Designing a minibinder against a macro domain

The target is a macro domain-containing protein, a member of a family whose fold is known for recognizing ADP-ribose.

Target sequence: MIELTRGNLLHANTEAIVNAVNCVGVMGRGIALQFKKAWPDNFKAYALACKNKELTPGVMFIYEIQKETHPRFIVNFPTKRHWRNASCIEDIEAGLITLVDEIKQRNIKSIAIPPLGAGLGGLEWSVVYEKIKSAMEPLADVHVLIYAPIDEVELNKK

We start from this helical minibinder of 84 residues: SPEEALELVRRVYRRFMRRAREEGGLSADELLIAFMEVLDEEEENGEVEELHDELSENAQEAETLEEFEAYLEEMERRYEEKAR

Predicted complex (target, then binder):
């Protein structure tokens, strides 16, 4: 089931939550800063992976939380190659292919997805939404929460 | 408190500038990473969380050591005034 929703993704009651990151190893603003504060061990592991050159567009860094509560997985999804760069739709597309594979491989049954590249990354939300929705639709047994951009919801409602 | 915020700014300023000068020739990326590492180490207990977030977000605009120094000097001046 695919659900479009609003609110604070960090409070989603899903097995996995997706964090939009760069490939350099800085969680310095926006949702990434909130993730760094909420899960500092995820940040440390992500930063080490970036230092070792393990993170590129289309590659996920997935951190498993060693608790039996939700979330169990933080999916660090590269939406920018560098924190000063805009997002590129091809990088989002490559990441979504890998995300689908990781969901299947880990038997993930619920996931919360931010507006990948549509906030600070500058991509058009309607385009990003359709890419996420199309990638997730074949996953019949997965509950997907797609979070809309807050500014889009508040400022662009007519 | 304003005094705690001022102390954080001063510790970050001192440690970051010393590290950057001792290493020398750091790129914009290396400077920001060093700044973030110093900031995180100095504010490990979260007592001045709003300042931590502000420093983290605004430091991303700096590219040269001189820009980082100017930013830190501005923040020091601001919190000196608030601590009066």
């Amino acid at each position: 089931m695919i659900e479009l929703t609003r609110g604070n993704l960090l409070h989603a009651n899903t097995e996995a939550i997706v964090n939009a990151v760069n490939c350099v190893g800085v969680m310095g603003r926006g949702i990434a800063l909130q993730f760094k504060k909420a899960w500092p061990d995820n940040f440390k592991a992500y930063a080490l992976a970036c230092k070792n050159k393990e993170l590129t567009p289309g590659v996920m860094f997935i951190y498993e939380i060693q608790k039996e509560t939700h979330p169990r997985f933080i999916v660090n999804f590269p939406t920018k190659r560098h924190w000063r760069n805009a997002s590129c739709i091809e990088d989002i597309e490559a990441g979504l292919i890998t995300l689908v594979d990781e969901i299947k491989q880990r038997n993930i049954k619920s996931i919360a997805i931010p507006p990948l590249g549509a906030g600070l990354g500058g991509l058009e939300w309607s385009v990003v939404y359709e890419k996420i929705k199309s990638a997730m639709e074949p996953l019949a047994d997965v509950h997907v929460l797609i979070y809309a951009p807050i500014d889009e919801v508040e400022l662009n409602k007519k | 408190s304003p005094e705690e915020a001022l102390e954080l700014v001063r510790r970050v300023y001192r440690r970051f500038m010393r590290r950057a000068r001792e290493e020398g020739g750091l790129s914009a990326d290396e400077l920001l990473i060093a700044f973030m590492e110093v900031l995180d180490e100095e504010e490990e207990n979260g007592e001045v969380e709003e300042l931590h977030d502000e420093l983290s977000e605004n430091a991303q605009e700096a590219e040269t050591l001189e820009e980082f120094e100017a930013y830190l000097e501005e923040m020091e001046r601001r919190y000196e005034e608030k601590a009066r």

The site on the target combines helical residues L33, Q34, K36, K37 and F43 with loop residues V24, V26, G28, R29, H82, W83 and R84. The binder meets it with its second and third helices and the loop that follows. Every structure here, and every gain, loss or tie, is a computational estimate rather than a measurement. Mutations always refer to the binder, and each trial builds on the best design so far, which I call the working design.

We begin with Q60S+E63A, and the complex is predicted to hold about as well as before. Q60, on the third helix, lies against the target's G28, R29 and W83 and hydrogen bonds to the G28 backbone. Serine keeps only the W83 contact and a backbone hydrogen bond to R84. In the loop, alanine gives up E63's salt bridge to R84. Meanwhile the binder's M36 settles against the target's V26, which may offset the losses. We keep the starting design.

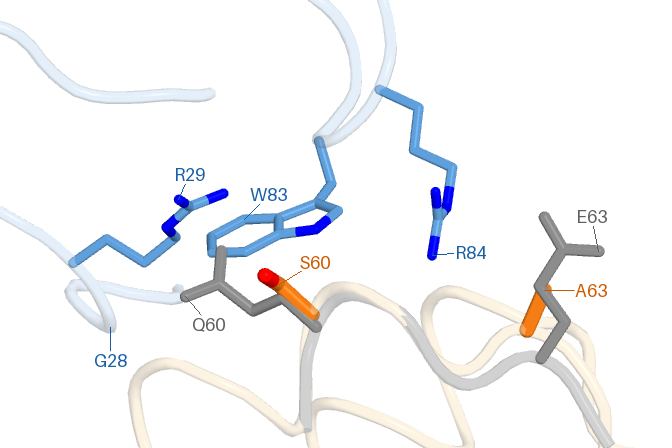
Q60S+E63A beside the target's G28, R29, W83 and R84, with old side chains in gray, new ones in orange and target residues in blue. Here and below, any dashes link polar atoms that lie close in one sampled model; the text counts only contacts that most of the models share.

Relative to the working design, A62V+E63Q gives an equivalent predicted binder. Valine preserves the backbone hydrogen bond from loop position 62 to the target's R84, and glutamine still rests against R84 without the salt bridge. That charge pair seems dispensable here. Neither mutation is kept.

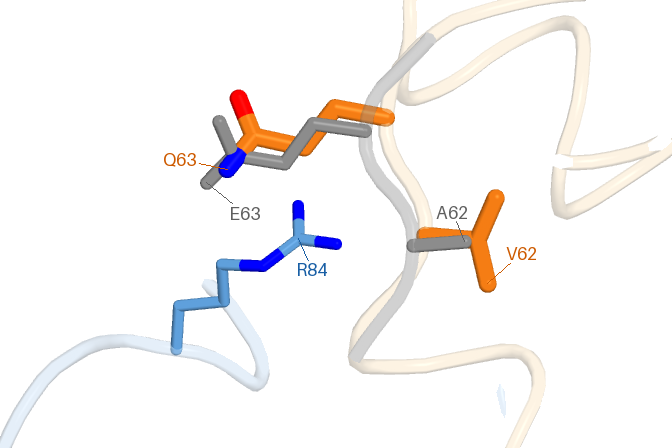
A62V+E63Q beside the target's R84.

Here's what A62G does: it leaves predicted affinity essentially unchanged. Glycine makes the same hydrogen bond to the target's R84 as alanine and valine, as we might expect of a bond that uses the main chain. A62 stays.

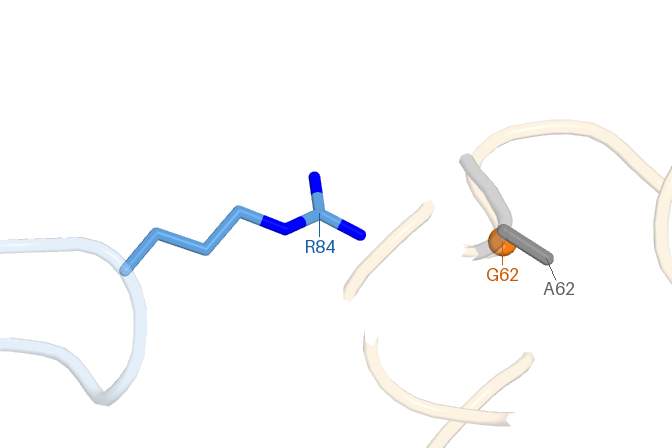
A62G beside the target's R84.

In the next trial, D53G+E63K renders the binder less sticky in the model, with no reliable placement on the target. D53, on the third helix, had touched the target's L33 and paired with K37. Glycine removes that side chain and can loosen a helix, while lysine brings positive charge to a position that faced R84. Either could be responsible, and both are dropped.

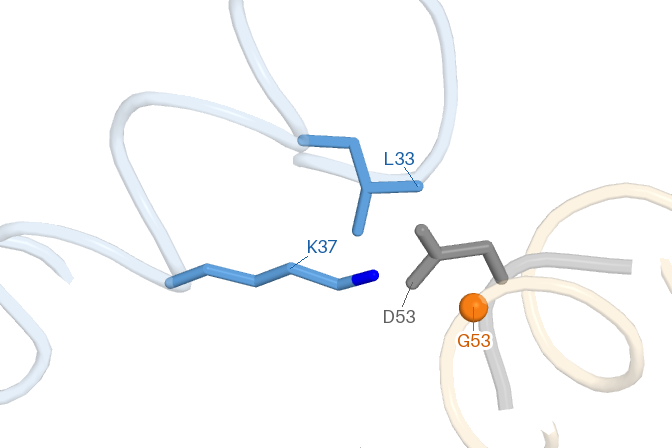
The D53G mutation beside the target's L33 and K37.

Owing to D40G, the predicted complex weakens sharply. D40, on the second helix, forms a salt bridge with the target's K36, and with glycine there the binder finds no convincing pose. This single mutation suggests that the aspartate is an anchor, though glycine's flexibility may add to the damage. We retain D40.

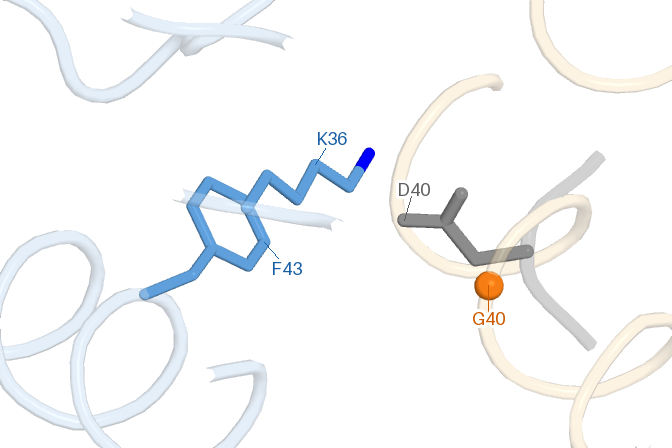
D40G beside the target's K36 and F43.

Compared with the working design, Q60M makes a better predicted binder. Methionine loses the hydrogen bond to the target's G28 but still packs against G28, R29 and W83, and the backbone bond to R84 survives. The binder's E57 also gains a backbone hydrogen bond to R29. A long, nonpolar side chain probably suits this spot because it covers the tryptophan without burying a polar amide. Q60M enters the working design.

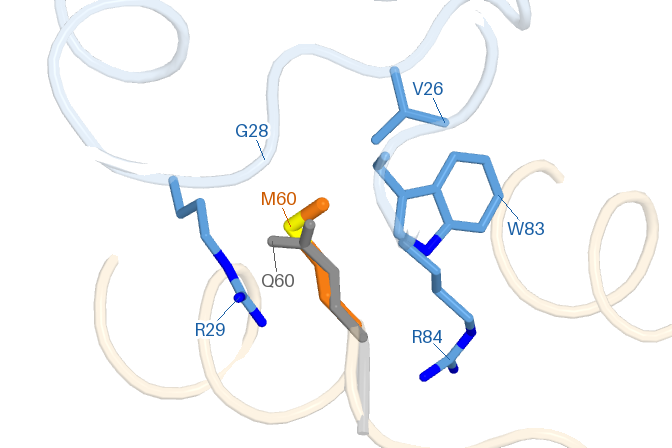
Q60M among the target's V26, G28, R29, W83 and R84.

What does E61R+E63R do? It lowers predicted affinity. E61, on the third helix, had paired with the target's R29, and E63 with R84. Now R61 only grazes R84, and R63 sits against it, positive beside positive. The binder's E57 also loses its backbone bond to R29 and its contact with L33. Repulsion is a plausible cause, though we cannot apportion it between the mutations. Both are discarded.

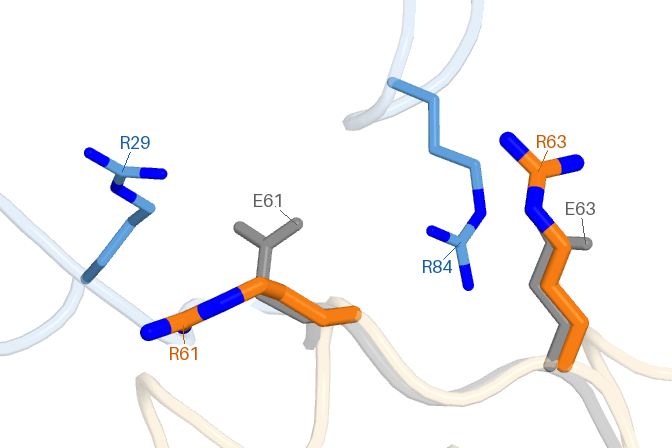
E61R+E63R beside the target's R29 and R84.

With E54Q, the modelled binder is no more or less sticky. Neither side chain at this third-helix position makes lasting contact with the target, so its charge appears to matter little. The working design is unchanged.

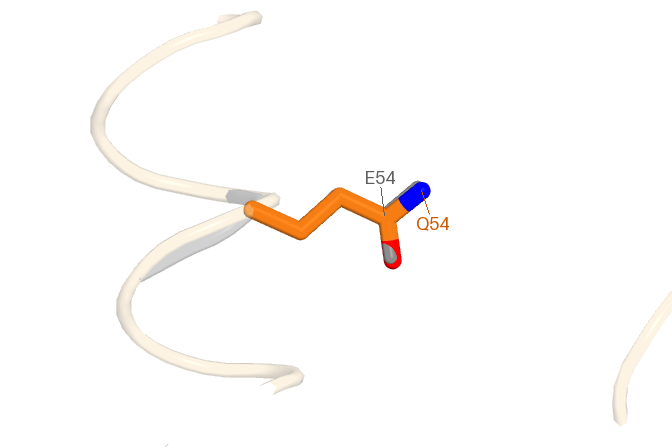
E54Q, with no target residue near enough to be drawn.

After E43Y, the complex is expected to be about as strong as before. The binder's E43, in the loop after the second helix, has no steady partner, and tyrosine merely brushes the target's K37. The binder adopts a different pose, with no evident benefit, so we keep E43.

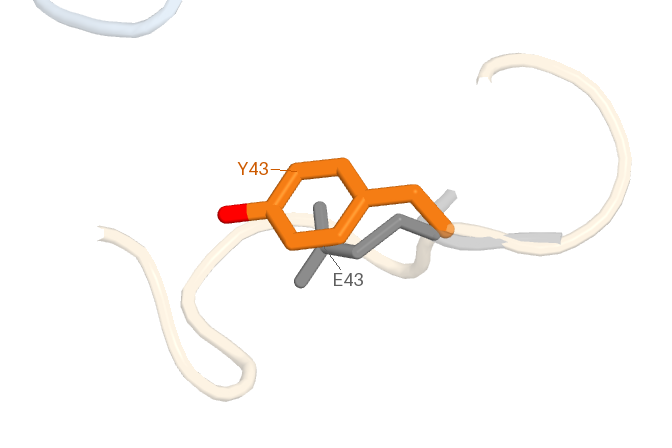
E43Y, with the old binder overlaid on the new pose and no target residue near enough to be drawn.

Against the working design, Y13H+E57T yields a better predicted binder. Position 13, on the first helix, has no steady target contact before or after. On the third helix, threonine still packs against the target's R29 but loses glutamate's backbone bond to it and the contact with L33. The contacts do not explain the gain, and neither mutation is tested alone. Both are carried forward.

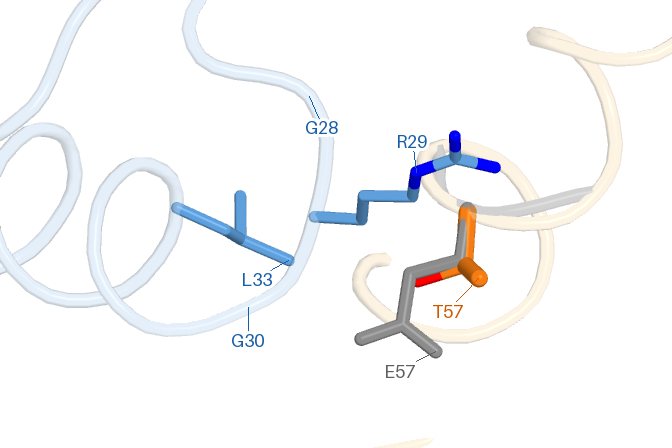
The E57T mutation beside the target's G28, R29, G30 and L33.

Here's the effect of L32V+E63D: it raises predicted affinity. On the second helix, valine keeps leucine's contact with the target's W83 but lets go of V26. The binder's M60 now reaches V26 and adds a backbone hydrogen bond to W83. Aspartate keeps the salt bridge to R84, with less packing. The binder's E44 gains a salt bridge to K37, while E49 and D53 stop packing against that lysine but stay paired with it. Perhaps the shorter side chains let the surfaces reseat. The two mutations join the working design together.

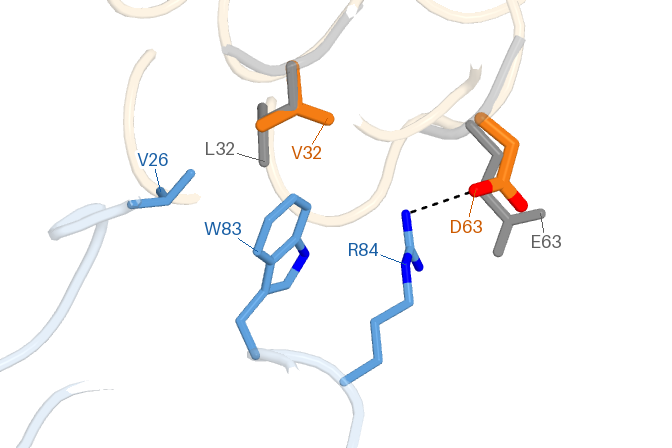
L32V+E63D beside the target's V26, W83 and R84.

In the following trial, D29A renders the modelled binder far less sticky. The binder's D29, on the second helix, hydrogen bonds to the target's H82 and packs against H82 and W83. Alanine cannot offer that bond, and the binder moves to another pose, where A29 hardly reaches the target's L48. The aspartate appears to fix the binder's position, and it stays.

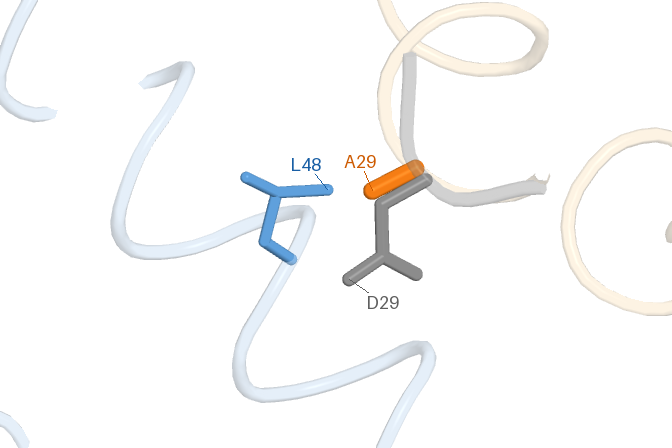
D29A near the target's L48, with the old binder overlaid on the new pose.

Owing to D29E+S56Y, the computed complex weakens greatly. The pose changes, and E29 lies against the target's L48 instead of H82. On the third helix, S56 had hydrogen bonded to the target's G28 backbone, whereas tyrosine bonds to K36 and packs on F43. Glutamate may be too long despite its matching charge, or tyrosine too bulky. We keep neither.

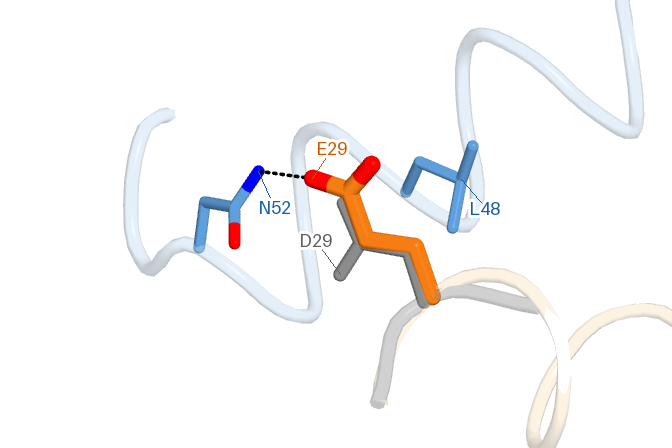
The D29E mutation near the target's L48 and N52, with the old binder overlaid on the new pose.

Relative to the working design, D40V+D63E makes a much poorer predicted binder. Valine trades the salt bridge to the target's K36 for packing on K36, P40 and F43, and E63 scarcely touches R84. The binder's V32, M36 and H52 gain packing, but E44 loses its salt bridge, and M60 and A62 lose backbone bonds to W83 and R84 respectively. Since glutamate served at 63 earlier and D40G was damaging alone, D40V is the likelier cause. Both are set aside.

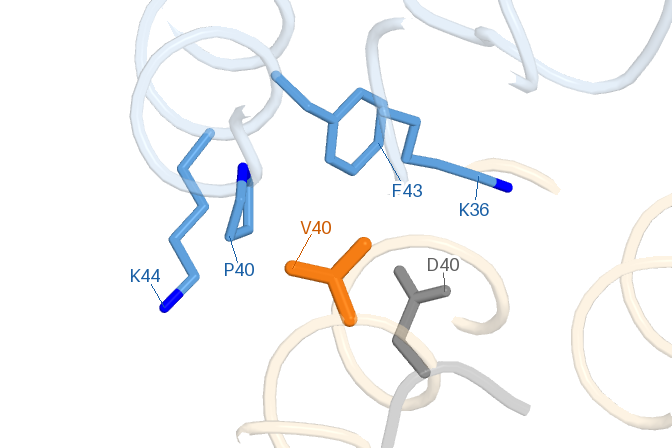
The D40V mutation beside the target's K36, P40, F43 and K44.

As for M36E+E44L, it cuts predicted affinity steeply, leaving no trustworthy pose. The binder's M36, on the second helix, had packed on the target's V26, and E44, in the next loop, had paired with K37. We have put a charge at a nonpolar contact and a nonpolar group at a charged one, and either mismatch could explain the result. The working design stands.

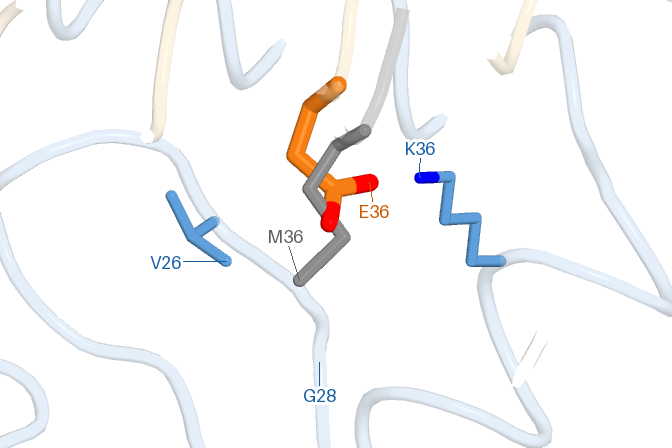
The M36E mutation beside the target's V26, G28 and K36.

With D29G+S56L, the binder is far less sticky in the model. It shifts pose, with G29 barely reaching the target's L48 and L56 lying against V26. The hydrogen bonds to H82 and G28 are gone. Replacing D29 is costly even alone, so we cannot judge the leucine separately. Neither is kept.

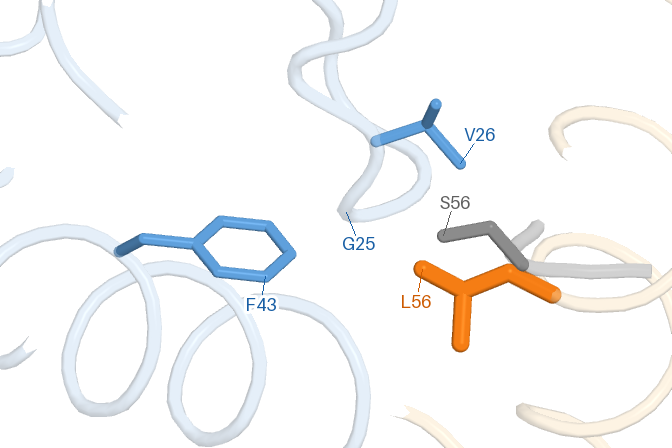
The S56L mutation near the target's G25, V26 and F43, with the old binder overlaid on the new pose.

The best design overall carries Y13H+L32V+E57T+Q60M+E63D. It is predicted to bind far better than the start, with a confidently modelled interface.

Final sequence: SPEEALELVRRVHRRFMRRAREEGGLSADELVIAFMEVLDEEEENGEVEELHDELSTNAMEADTLEEFEAYLEEMERRYEEKAR

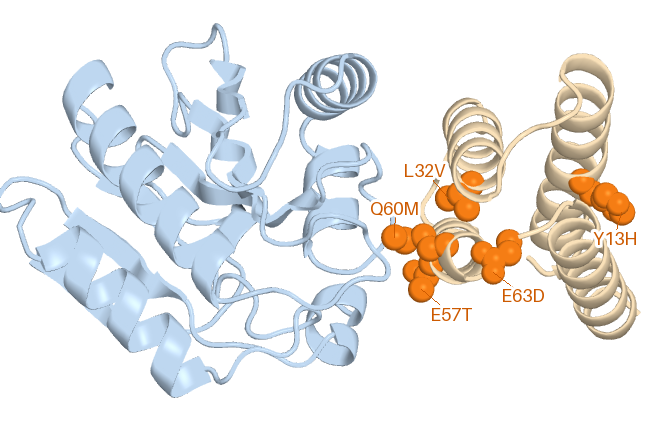
The final complex, with the target in pale blue, the binder in pale orange and the side chains that differ from the start as orange spheres.

So what does this target want? The predictions favor two aspartates on the binder's second helix, D29 for the target's H82 and W83, and D40 for its K36. They favor nonpolar cover for the target's V26 and W83, supplied by the binder's V32, M36 and M60, with the clearest evidence for methionine at 60. Acidic side chains at 44, 49 and 53 surround the target's K37, and D63 meets R84, although neutral residues at 63 are tolerated in the pairs tried. A small serine at 56 reaches the target's G28 backbone, T57 rests on R29, and position 62 works through its main chain.

The predictions argue against replacing D29 or D40, or putting positive charge opposite the target's arginines. On the weaker evidence of paired mutations, they also discourage bulk at 56, charge at 36 and loss of the acids at 44 and 53.